Designing a minibinder against an Oribacterium DUF5640 protein

A loop phenylalanine was the most distinctive residue of this site, with strand, helix and loop residues of the starting binder all gathered around it. The target was a DUF5640 domain-containing protein from an unclassified Oribacterium, possibly a single domain of it, and the binder had 91 residues. All structures and binding outcomes here were computed, not measured.

Target sequence: MEDLEGLWSIDEITSYRFKKNGTGALVLPEHSYSFTYTLEEDILEMDFEKEKLRDSTFKVSVVDGVMNLQCLDEFFENEFVLEKSED

Starting binder: SNKVLIIKVKRDEEAEKPYSLEIFVGDEKLENPELIKEDEFDSVEEVKEEVIDFWAVNLNAKRGYEIADQIEKKLKEELEEITLIVPVNKQ

Here is the predicted structure of the unmutated complex.
């Protein structure tokens, strides 16, 4: 079972925060987008609070402080690689 | 994947909301692109925010900022219609 809690950075301006209570945020320099999430095995579902943002489904893995999120959506075949931040 | 995103921004100062944004997904041949976002805005700043939001959630926030800056620059050059074609992230 993957432990997602913490702040995970994609790059110097983009991070994902996950909390143990099933909430989190996509964090940018001047704005963040709150979401709720569930994790069952390695499938991560995210529901953004902002209605016009679409919900996301990822296959997740965590190895040596690196999180990989493989987008499972039909339109976007993208992968996010995130490194855990000290916070 | 060989998919692309087609971003169209138009300015019509006579419209109730002067700036329109359309985003299509298509392949490199641009055959039958599918409209996946359409909205209208009062300002260039709102268009920029929407583009950044779209890229941050679905693709890459840094690319979103770059594209938003391109749109703003072209509108300041007095272009009334902008079309950008960008690859869905695999560069």

That phenylalanine, target F76, touched binder L5, F54, N58, L59 and V88. Along the binder's first helix, E50 paired with target K52, D53 met target Y33 and K50, A56 rested on target L28, and V57 lay against target F48 and L53. The second helix covered target D11, I13 and T14. All mutations below were in the binder, each variant being built on the best design so far and compared with it.

L30G/N32D/D53E changed two loop residues with no steady target contact and lengthened D53, which had a hydrogen bond to target Y33 and a salt bridge to target K50. Predicted binding was stronger, and all three mutations were carried forward. E53 lost the hydrogen bond, kept the bridge and lay against target Y33, K50 and L53. Its extra methylene may have suited that partly nonpolar surface, though the loop mutations could also have contributed.

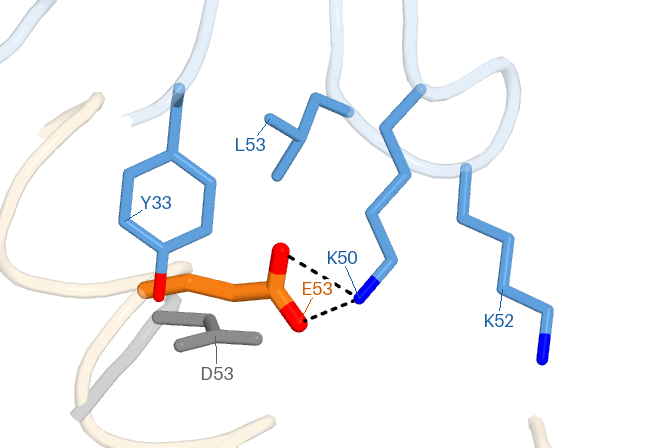
D53E beside target Y33, K50 and L53, with the old side chain gray, the new one orange and target residues blue. Only one of the repeated predictions is pictured each time, with dashes for its possible hydrogen bonds; the text follows the consensus of the predictions, so the two can differ.

K62R replaced a second-helix lysine that touched target D11, E12 and I13 and formed a salt bridge with E12. Predicted affinity was essentially unchanged, so lysine stayed. Arginine preserved the bridge and the contacts with target D11 and I13, suggesting that either positive side chain could serve this acidic patch.

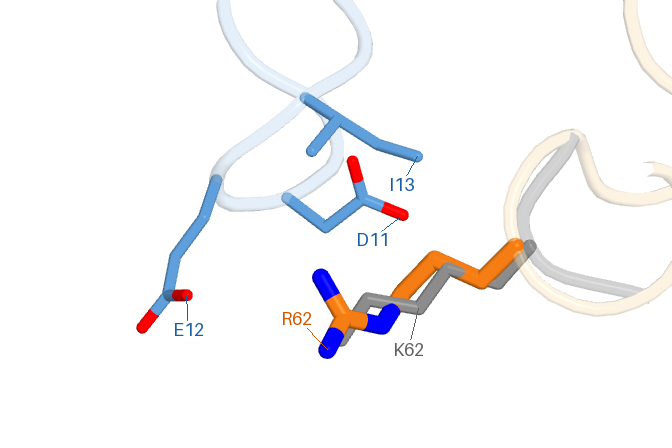
K62R with target D11, E12 and I13.

A56S/L59A/V88M altered A56, on target L28, along with L59, which touched target F76 and made a backbone hydrogen bond to target N78, and loop residue V88, which grazed F76. The variant ranked about the same and was set aside. S56 made only glancing contacts, A59 sat against target Y16, F58 and F80, and M88 reached target F75. The binder seemed to have settled differently, with gains offsetting losses.

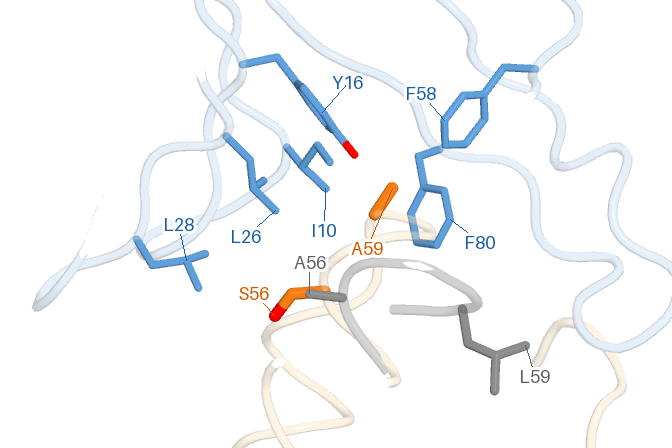
L59A and A56S near target Y16, L28, F58 and F80, with the old binder overlaid on the new pose.

N58L/K62R combined a leucine at first-helix N58, which lay on target F76, with arginine at the lysine facing target D11, E12 and I13. Predicted binding was weaker. L58 still touched F76, but binder F54 and L59 lost it, and R62 only brushed its patch. Since K62R alone had been neutral, suspicion fell on N58L or the combination.

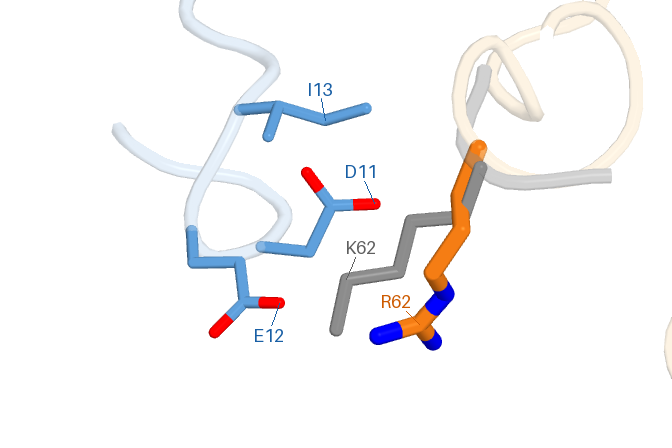
K62R, within N58L/K62R, beside target D11, E12 and I13.

E40D/V57T shortened a third-strand residue with no steady target contact and put a hydroxyl where V57 met target F48 and L53. This pair ranked worse. T57 kept both neighbours, while binder E34 came off target F75 and binder L59 off target F76. A polar group against nonpolar side chains may have carried a cost in this setting, but neither mutation was tested alone.

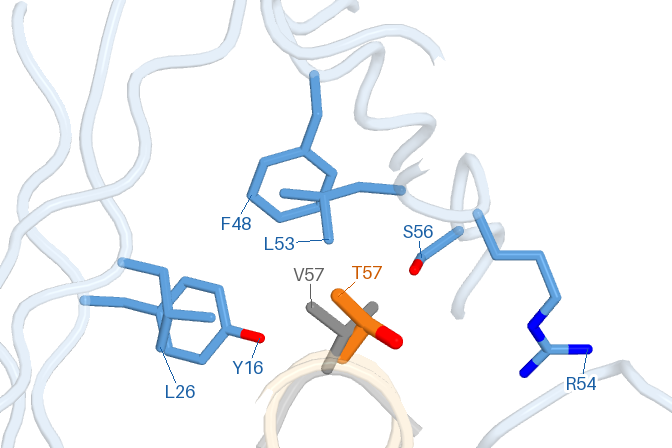
V57T among target Y16, L26, F48 and L53.

E50V removed a first-helix acid that by then only skimmed target K52. Predicted binding hardly moved, and glutamate was retained. The valine found no steady partner, so the swap apparently gave up little and added little.

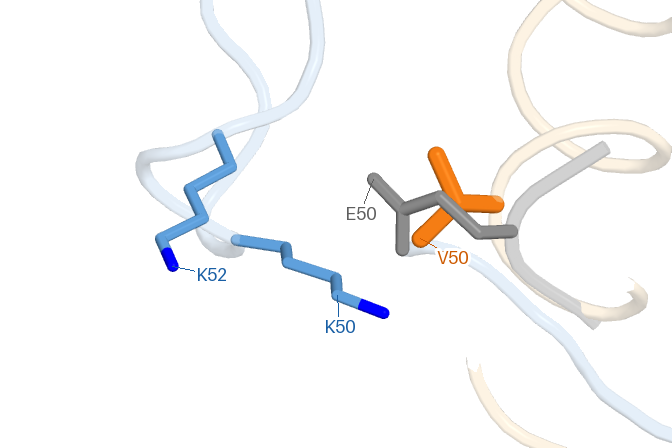
E50V near target K50 and K52.

L5W/K37E enlarged the first-strand leucine on target F76 and reversed the charge of a third-strand lysine that grazed target K52. Together they were predicted to diminish binding. W5 reached both target F75 and F76, and E37 still only grazed K52, but binder E34 and L59 lost their hold on the two phenylalanines. The bulky indole may have displaced existing packing, although its effect could not be separated from the charge reversal.

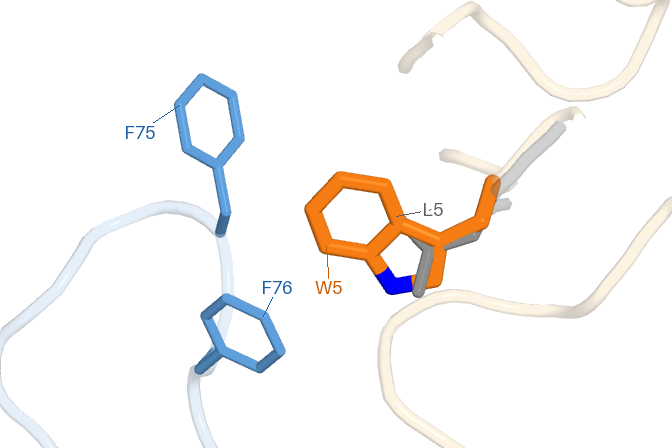
L5W beside target F75 and F76.

S1Q/E53A/V88I changed the N-terminal serine, which had no steady contact, trimmed E53 where it met target Y33, K50 and L53, and enlarged the valine at the edge of target F76. Predicted affinity stayed level, and the variant was not kept. A53 touched only Y33, I88 settled on F76, and new hydrogen bonds joined binder K37 to the target K52 backbone and binder E49 to Y33. These may have made up for the missing salt bridge.

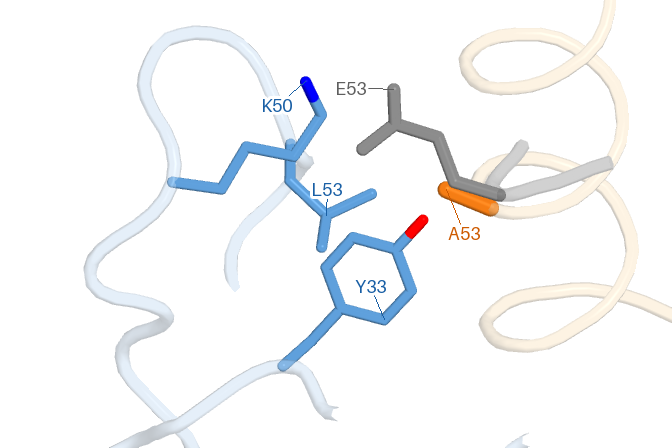
E53A with target Y33, K50 and L53.

V25P/A56L/A61G put proline at a second-strand position then lacking steady contact, leucine at the alanine on target L28, and glycine at the second-helix alanine on target T14. Predicted binding was far weaker. P25 touched target F75 and L56 spread over target L26, L28 and Y33, while G61 barely reached the target and binder L59 lost target F76. Proline tends to disrupt strands and glycine to loosen helices, and the leucine may have crowded the interface, so any of them could have been responsible.

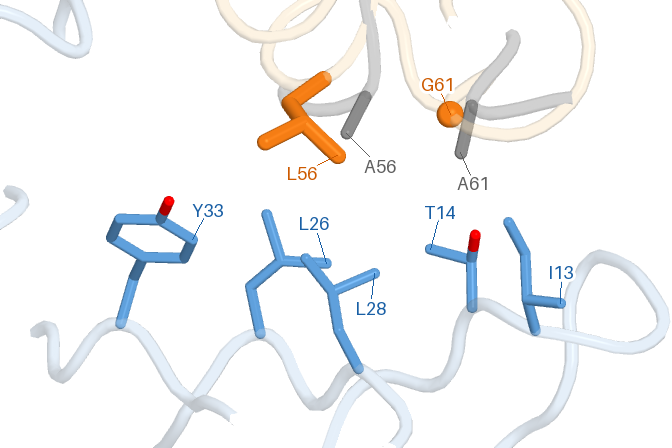
A56L and A61G with target T14, L26, L28 and Y33.

E53V/V57T exchanged the glutamate that bridged to target K50 and touched target Y33 and L53, and again put threonine at the valine on target F48 and L53. The pair was predicted to boost binding and became the best design so far. V53 nestled among target L26, Y33, F48 and L53, T57 kept F48, and binder K37 and E40 gained hydrogen bonds to target K52. Valine plausibly suited this hydrophobic cluster better than a charged side chain. V57T had earlier appeared in a variant that ranked worse, which pointed to V53 or the pairing without isolating either.

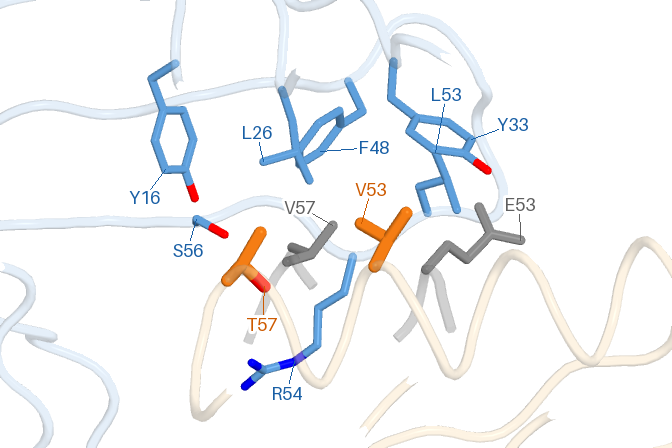
E53V and V57T among target L26, Y33, F48 and L53.

D39A/F41V/N58L shrank two third-strand residues lying on target K52, where D39 also made a salt bridge, and replaced N58, which now had a backbone hydrogen bond to target N78 besides touching target F76. The result ranked far worse. Neither A39 nor V41 held a steady contact, and L58 kept F76 without the hydrogen bond. Stripping the partners from target K52 could have hurt, but so could the leucine.

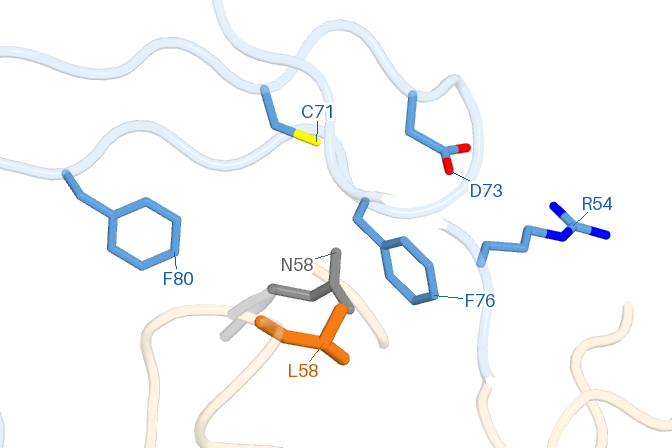
N58L, within D39A/F41V/N58L, near target R54, C71, F76 and F80.

N58L was then made alone, at the same asparagine beside target F76 and N78. Predicted affinity was far lower, so this mutation sufficed for a large loss. Leucine stayed on F76, but the bond to N78 disappeared, as did the hydrogen bonds from binder K37 and E40 to target K52. Because leucine has the same backbone groups, the likely cause was a shift in how the binder sat once the small polar side chain was gone.

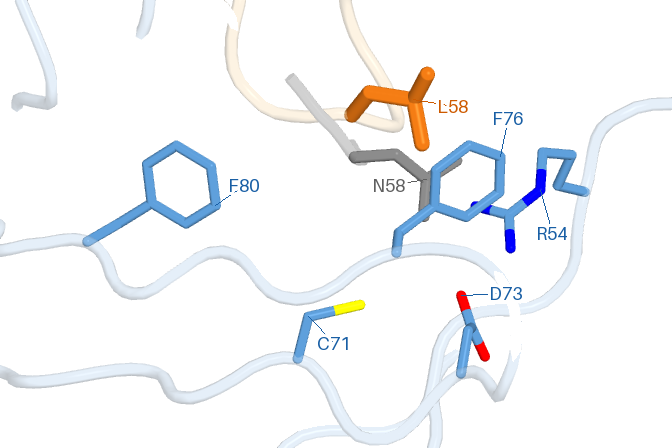
N58L alone, near target R54, C71, F76 and F80.

F54E/L59V/A61L changed three helical residues: F54 on target R54 and F76, L59 on target F76 and N78, and A61 on target T14. It ranked far worse. The binder could not be placed on the target with confidence, leaving no contacts to explain the result. A charge beside an aromatic ring, a beta-branched residue in a helix and extra bulk at a close approach were all possible causes.

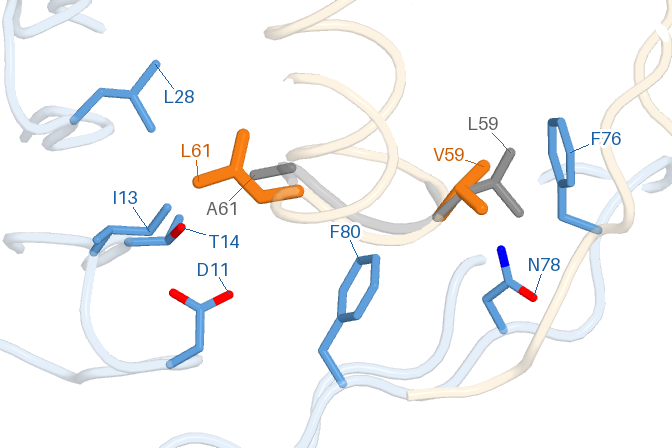
A61L and L59V with target I13, T14, F76 and N78.

E49Q neutralized a first-helix glutamate that lay against target Y33 and formed a salt bridge with target K50. Predicted binding came out weaker. Glutamine stayed on Y33 and hydrogen-bonded to K50 instead. With the shape nearly unchanged, the lost charge pairing was the likeliest explanation.

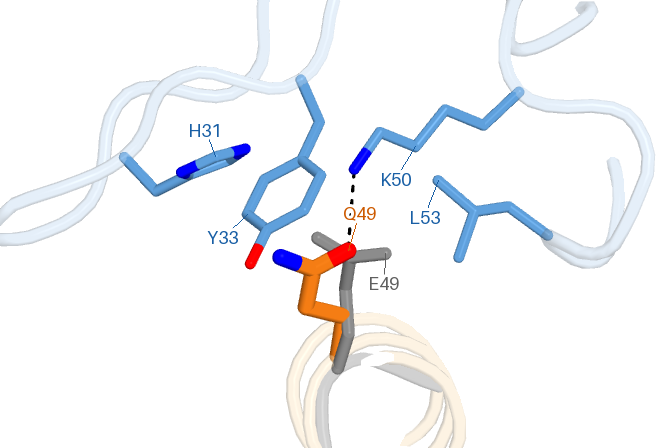
E49Q beside target H31, Y33 and K50.

S1H/D39Q/F54E altered the N-terminal serine, still without a steady partner, the aspartate paired with target K52, and the phenylalanine on target R54 and F76. These were predicted to diminish binding sharply. H1 hydrogen-bonded to target E77, Q39 touched K52 without a salt bridge, and E54 bridged to R54 but left F76. Binder I36 also lost target F75 and F76. The new polar contacts apparently could not replace the lost packing and charge pairing, though F54E was never tested alone.

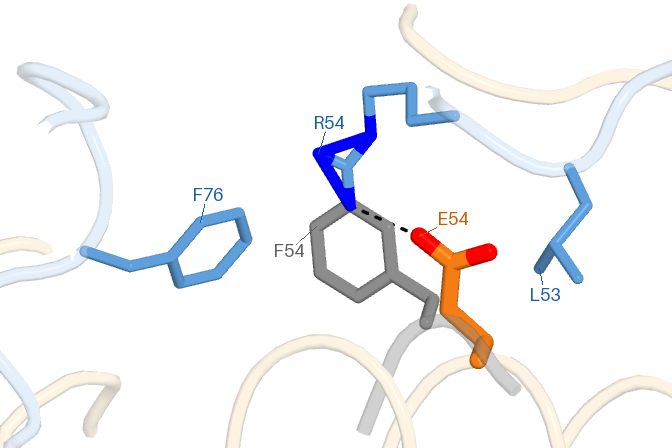
F54E with target L53, R54 and F76.

E50V was tried again, now in the design carrying V53 and T57, where E50 rested against target L53. Predicted affinity was higher, and the mutation was kept. V50 lay against target K52, probably along the lysine's hydrocarbon stem. The same mutation had been neutral earlier, so the intervening helix changes may have brought a partner within its reach.

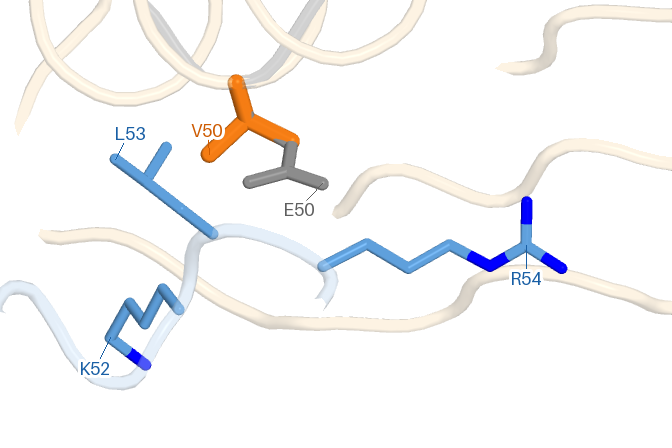
E50V beside target K52, L53 and R54.

The best design overall carried L30G/N32D/E50V/D53V/V57T. It ranked far better than the starting binder, and its interface was predicted with confidence.

Final binder: SNKVLIIKVKRDEEAEKPYSLEIFVGDEKGEDPELIKEDEFDSVEEVKEVVIVFWATNLNAKRGYEIADQIEKKLKEELEEITLIVPVNKQ

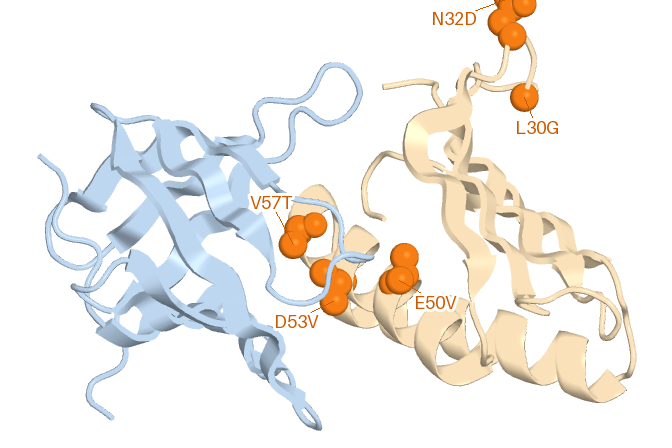
The final complex, with the target pale blue, the binder pale orange and side chains that differ from the start as orange spheres.

The predictions favored a binder whose first helix offered compact nonpolar side chains, with V53 in the cluster of target L26, Y33, F48 and L53, and V50 on target K52. Binder T57 was favored only alongside V53. Around target F76, they favored keeping aromatic F54, aliphatic L5 and L59, and especially the small polar N58, the only one of these tested alone. Charge fitted at the edges, with binder E49 against target K50, binder D39 beside F41 at target K52, and either lysine or arginine at binder position 62.

The clearest things to avoid were leucine at binder position 58 and loss of the charge at 49. Combined variants also argued, less directly, against an acid at 54, extra bulk at 5, 56 or 61, trimming 39 and 41, and proline at 25 or glycine at 61. Several variants gained contacts and still ranked worse, so the predictions favored additions that left the packing on target F75 and F76 intact.